# A minibinder for a barstar domain-containing protein

The target is a barstar (barnase inhibitor) domain-containing protein from a Gammaproteobacteria bacterium.

Target sequence: MKLIVSTFLLIGSFSYAQFALADCNYPKMNMDFPNGATATMEEMVAAQTSFKAYNANMDAYLDCLDNELSQVSEELDIYPDIKKLNNQKYDAAVDVLTKAADEWNAAVRAYKAQ

Starting binder: MSSEASESEEAELRERLVEMAESLADDNPFAQFLLRIIRRNRNLSVRRIAELFKAFFPGESGPEEVAESILEELERD

Modelled complex:
Amino acid sequence: MKLIVSTFLLIGSFSYAQFALADCNYPKMNMDFPNGATATMEEMVAAQTSFKAYNANMDAYLDCLDNELSQVSEELDIYPDIKKLNNQKYDAAVDVLTKAADEWNAAVRAYKAQ
Amino acid sequence: MSSEASESEEAELRERLVEMAESLADDNPFAQFLLRIIRRNRNLSVRRIAELFKAFFPGESGPEEVAESILEELERD
């Protein structure tokens, strides 16, 4: 029955494992925040919509990082290294998000001061 | 002494933001998102958390007012 065992190996268990371990999709910020001092209400509403979409995509990315770590056994010798890399990705993403929030809030403050 | 008061004051301010987000979390995915960030990033400053509140809840009197109040307290020092 060696032929049956060979056929099961050809089903590509490694290929599925590789795809299942694919990196989380980091959201690109495809928007510029308006100059709030000169922006119209329509420009501010459009920017708010784009920023909300970016926030939702970032939430999905961070959730993906949480799930990625949860799938790794804590008993592995390399678990501390995996967790450290996962934490670094998380912290870097949060840093970008908080800087984006600062820029958006500055635009809103300038718009309200018009 | 003033260092201990500053740490206790910042912890209290952070707790106010956490409590506000928890009160919204049942129905608001952005509040759930904020809690995820705050709970995982223990080193995130209260100022940055408050700015996120303002960005996530524009025009909402509860969370925006709490965040503004905290930012004003931070600027006092």

All structures and binding effects here are predictions, not measurements, and may be mistaken.

## Helix 2 and its neighbours

The first variant puts p.Arg40Pro in the binder's helix 2 and p.Phe56Glu in helix 3, and predicted affinity falls sharply. In the parent sequence, the best design so far, Arg40 forms a salt bridge with target Asp66 and hydrogen bonds with Asn86 and Asn87, while Phe56 rests on target Asn55. The variant cannot be placed reliably, but proline lacks arginine's bonding groups and tends to break helices.

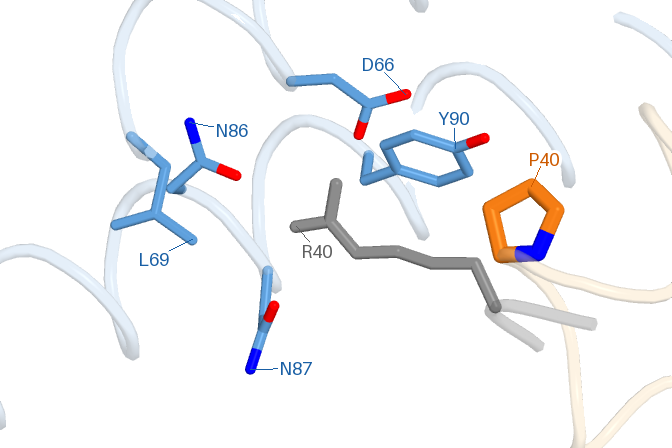
The p.Arg40Pro variant is overlaid on the parent pose near target Asp66, Asn86 and Asn87, with the old side chain gray, the new orange and target residues blue. These views use one predicted model apiece and draw its polar contacts as dashes; the discussion ignores those that don't recur across predictions.

With p.Ile37Asp in helix 2 and p.Leu44Ile in the following loop, predicted affinity falls steeply. Both original side chains touch target Val94. No dependable pose emerges, though a charged aspartate probably suits this greasy spot poorly.

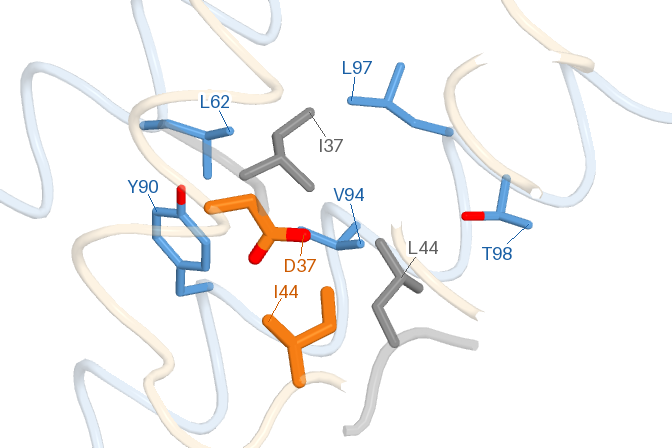
Mutations p.Ile37Asp and p.Leu44Ile appear beside target Leu62, Val94 and Leu97.

Pairing p.Phe30Leu with p.Ile37Ala, both in helix 2, also brings a large fall in predicted affinity. Phe30 originally lies against target Lys52 and Asn55. The new arrangement is uncertain, but two smaller side chains may leave gaps.

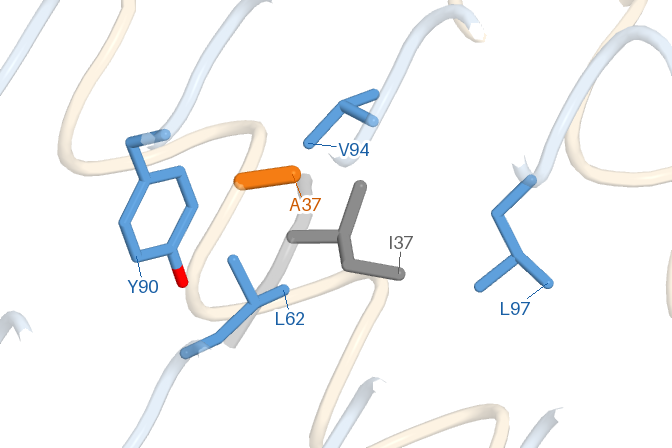
Target Leu62, Tyr90 and Val94 surround p.Ile37Ala.

Next come p.Arg36Leu and p.Ile37Arg, and predicted affinity falls far below the parent's. Leucine cannot replace Arg36's salt bridges to target Asp59, Asp63 and Asp66, and Arg37 would bring charge to a nonpolar patch. Without a trustworthy pose, both explanations are tentative.

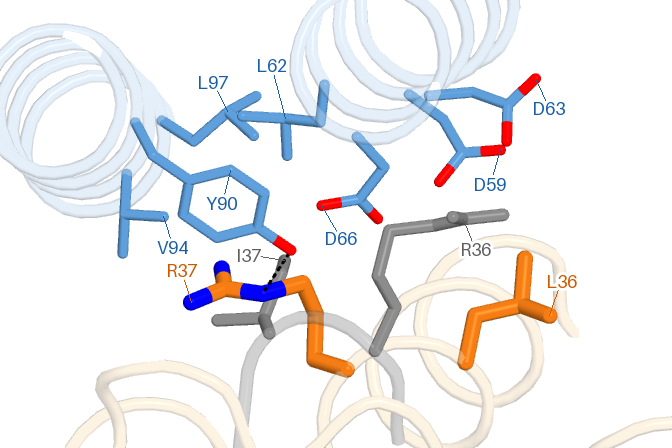
Mutations p.Arg36Leu and p.Ile37Arg are shown with target Asp59, Asp63, Asp66 and Val94.

Combining p.Phe33Trp in helix 2 with p.Arg48Ser in helix 3 makes predicted affinity fall. Phe33 fits among target residues including Met58, Leu62 and Leu97, and Arg48 pairs with target Asp95. Tryptophan may be too bulky, though this complex is also unresolved. The starting binder remains the parent sequence.

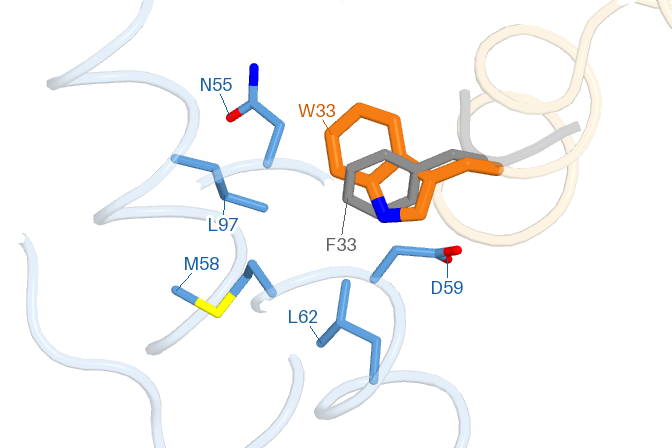
Target Met58, Leu62 and Leu97 frame p.Phe33Trp.

## Around target Asn55, Asp91 and Trp104

With p.Phe33Gln and, at the end of helix 3, p.Gly59Ile, predicted affinity rises. Gln33 trades much of the ring's packing for a hydrogen bond to the backbone of target Asn55. Ile59 reaches target Met44, Trp104 and Val108, where glycine had no lasting contact. Elsewhere, binder Glu68 pairs with target Arg109, and these gains seem to outweigh binder Arg36 losing its bridges to Asp63 and Asp66. Both mutations carry forward.

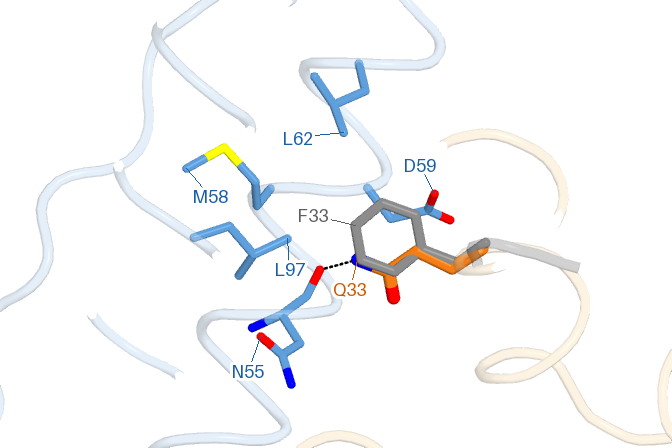
Mutation p.Phe33Gln sits beside target Asn55, Met58 and Asp59.

A variant carrying p.Gln33Met and p.Arg36Lys sees predicted affinity fall. Met33 gains packing against target Met58 and Leu97 but gives up the hydrogen bond, while Lys36 bridges to target Asp63 as well as Asp59. The missing hydrogen bond may matter, as may the distant loss of salt bridges to target Arg109.

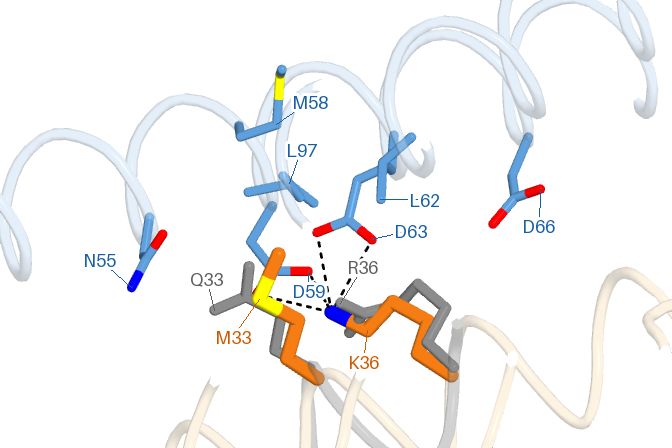
Mutations p.Gln33Met and p.Arg36Lys appear with target Asn55, Asp59 and Asp63.

Introducing p.Asn41Arg in the loop and p.Pro58Trp in helix 3 makes predicted affinity rise. Asn41 hydrogen-bonds to target Asp91, whereas the longer, positive arginine forms salt bridges with both Asp91 and Asp95. Pro58 only grazes target Gln48, but tryptophan spreads across target Trp104, Val108 and Lys112. Either gain could be responsible, and both mutations join the parent sequence.

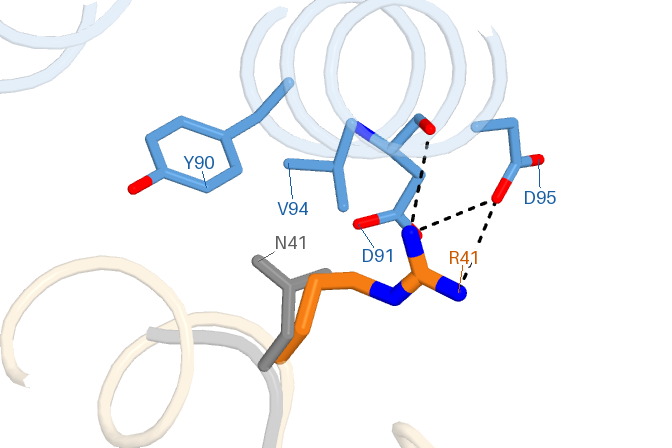
Target Tyr90, Asp91 and Asp95 are drawn around p.Asn41Arg.

After p.Phe56Trp and p.Trp58Met, predicted affinity falls sharply. Trp56 adds a hydrogen bond to target Asn55, but Met58 touches only Trp104 of tryptophan's target partners. A thin, flexible side chain seems a poor substitute for the broad ring.

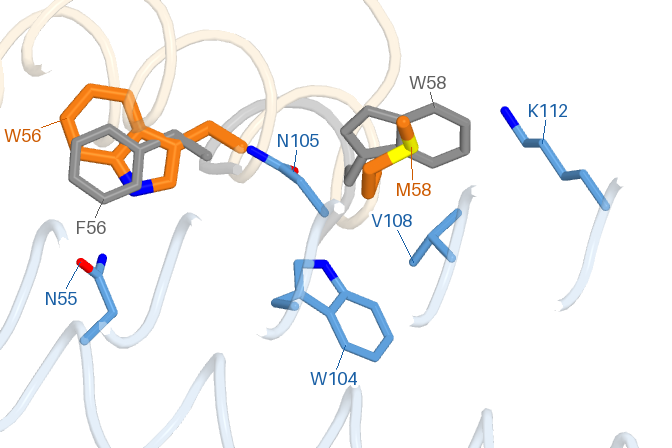
Mutations p.Phe56Trp and p.Trp58Met are shown with target Asn55, Trp104 and Val108.

For p.Phe30Lys with p.Glu68Gln, in the loop after helix 3, the fall in predicted affinity is large. Phe30 only brushes target Lys52 and Asn55, as Glu68 does target Lys112, and neither replacement holds a contact. Such small losses hardly explain the result, although extra net positive charge near target lysines might contribute.

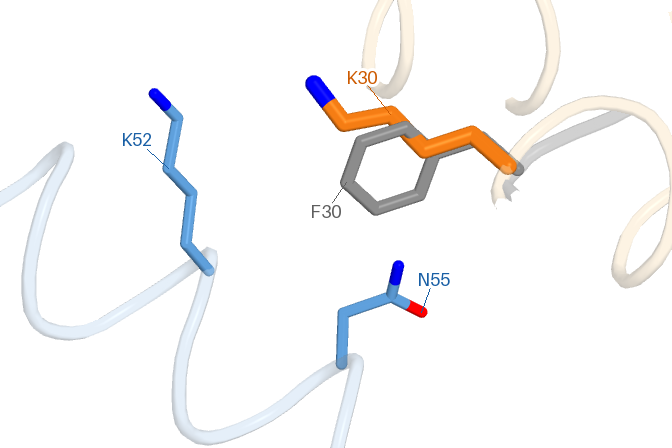
Target Lys52 and Asn55 appear alongside p.Phe30Lys.

When p.Gln33Glu accompanies p.Arg48Gln, predicted affinity falls. Glu33 loses the hydrogen bond to target Asn55 and sets a negative charge beside target Asp59, a likely source of repulsion. Gln48 hydrogen-bonds to target Thr98, but the binder shifts and its Ile37 leaves target Leu62 and Val94.

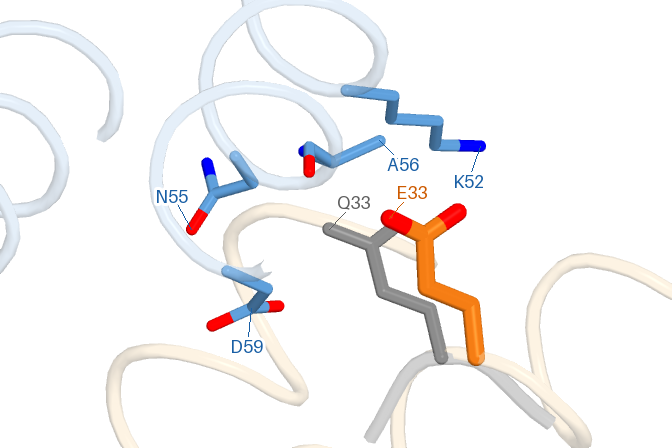
Mutation p.Gln33Glu is shown near target Asn55 and Asp59, with the parent overlaid on the new pose.

## Helix 3 and the surface from target Val94 to Lys112

Combining p.Arg48Gln with the reversion p.Ile59Gly leaves predicted affinity about level. Gln48 just skims target Thr98, and glycine gives up Ile59's contacts with target Gln48, Phe51, Lys52 and Trp104. Binder Trp58 now leans on target Gln48 and binder Glu64 pairs with target Lys112, which may compensate. This points to Glu33 as the likelier problem in the previous variant. Neither mutation is kept.

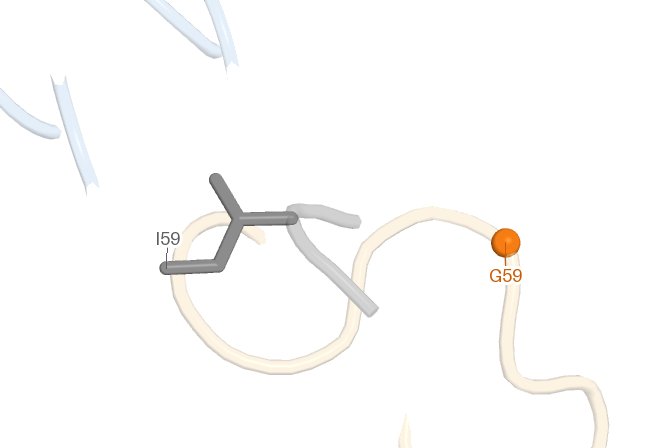
Mutation p.Ile59Gly is shown with the parent overlaid on the new pose and no target residue near enough to draw.

With p.Trp58Ser and the loop mutation p.Pro63Asp, predicted affinity falls. Serine hydrogen-bonds to target Trp104 but loses the ring's packing, and Asp63 in the binder lacks proline's faint touch on target Lys112. Again, surface coverage at position 58 appears valuable.

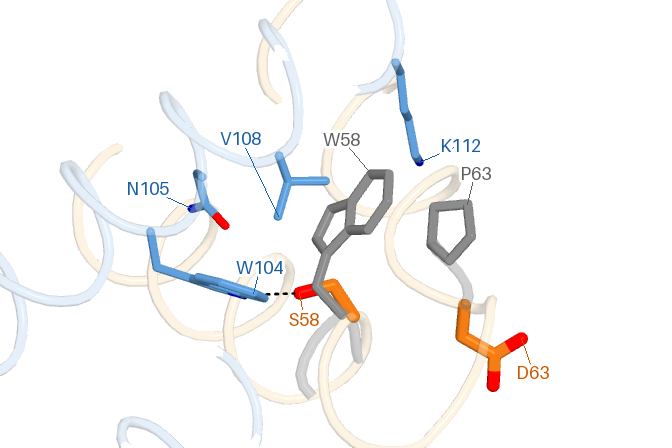
Target Trp104, Val108 and Lys112 accompany p.Trp58Ser and p.Pro63Asp.

Two helix 3 mutations, p.Leu52Ser and p.Phe56Leu, produce a steep fall in predicted affinity. Leu52 nestles against target Leu97 and Thr98, whereas serine scarcely reaches Thr98, and Leu56 loses target Asn55. The binder moves, taking its Ala55 off target Phe51 and Ala101. The larger side chains probably help seat the helix.

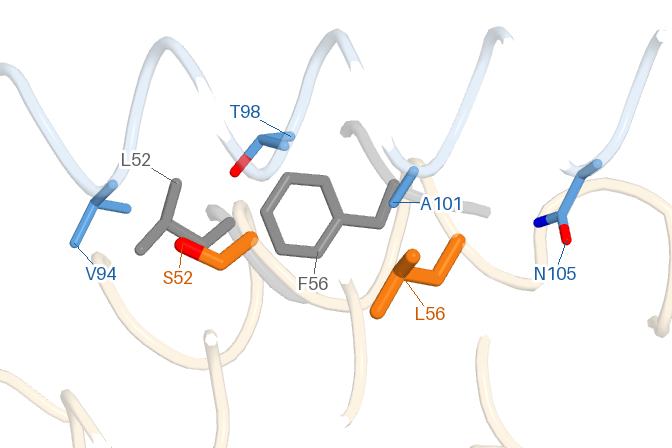
Mutations p.Leu52Ser and p.Phe56Leu appear with target Thr98 and Ala101, the parent overlaid on the new pose.

Under p.Ile37Trp and p.Trp58His, predicted affinity falls heavily. Trp37 reaches target Asp59 and Leu97 but leaves Val94, while His58 bonds to target Asn105 and loses Trp104 and Lys112. The pose changes, separating binder Arg40 from target Asn86, Asn87 and Tyr90, perhaps because position 37 cannot accommodate so large a ring.

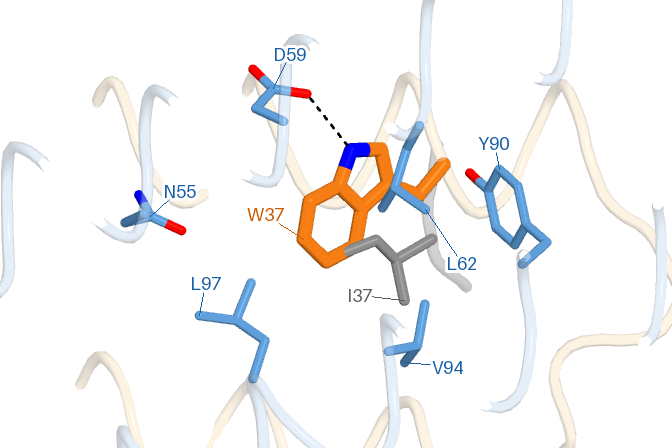
Target Asp59, Leu62, Val94 and Leu97 surround p.Ile37Trp.

The variant with p.Leu44Met and p.Arg48Ser has essentially unchanged predicted affinity. Met44 still touches target Val94 and Ser48 still touches target Thr98, suggesting that both positions are tolerant. The parent sequence stays as it is.

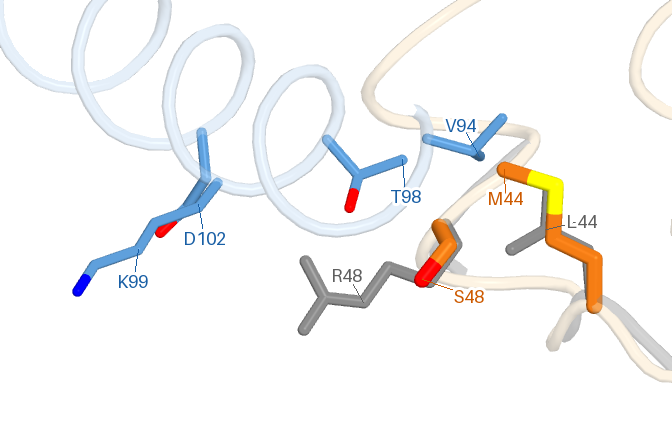
Mutations p.Leu44Met and p.Arg48Ser lie near target Val94 and Thr98.

With p.Glu10Asn in helix 1 and p.Lys54Leu in helix 3, predicted affinity rises. Position 10 has no stable target contact before or after. Leucine preserves lysine's packing against target Asn105 while removing a positive charge beside target Arg109, which now pairs with binder Glu51 and touches binder Trp58. Relief of repulsion is a plausible cause, although neither mutation is tested alone. Both are kept.

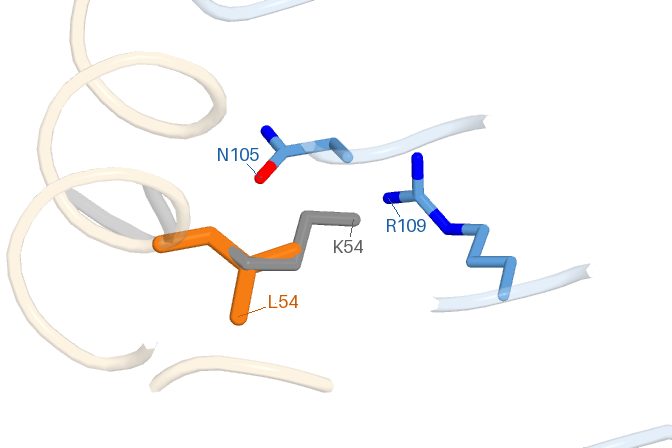
Target Asn105 and Arg109 are drawn beside p.Lys54Leu.

## The whole interface

The best design carries p.Glu10Asn, p.Phe33Gln, p.Asn41Arg, p.Lys54Leu, p.Pro58Trp and p.Gly59Ile. Its predicted affinity is far above the starting binder's, and its interface is modelled with confidence.

Final binder: MSSEASESENAELRERLVEMAESLADDNPFAQQLLRIIRRRRNLSVRRIAELFLAFFWIESGPEEVAESILEELERD

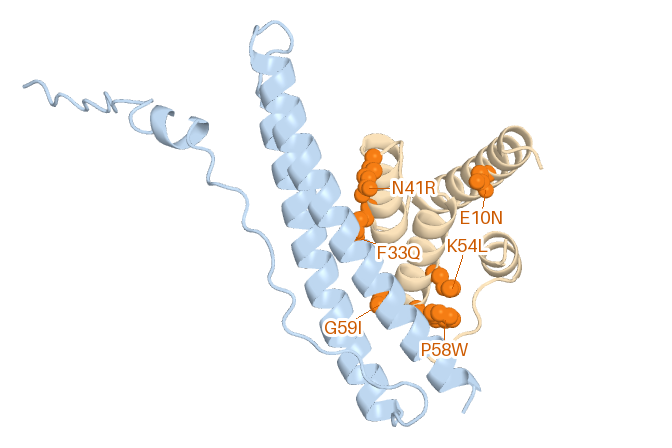
The final complex shows the target in pale blue, the binder in pale orange and side chains that differ from the start as orange spheres.

Because the mutations come in pairs, individual preferences are inferences. Along binder helix 2 and the next loop, the predictions favor arginines at 36, 40 and 41, facing the target's aspartates. They also favor a neutral hydrogen-bonding glutamine at 33 and a medium-sized hydrophobic residue at 37, against target Leu62 and Val94.

On binder helix 3, they favor hydrophobic Leu52 and Phe56, an uncharged residue at 54 beside target Arg109, and a broad tryptophan at 58 over target Trp104 and Val108. Binder positions 44, 48 and, once Trp58 is present, 59 look more forgiving.

The predictions argue against proline at binder position 40, an acid at 33, charge or a big size change at 37, replacing Phe30, and shrinking the side chains at 52, 56 or 58.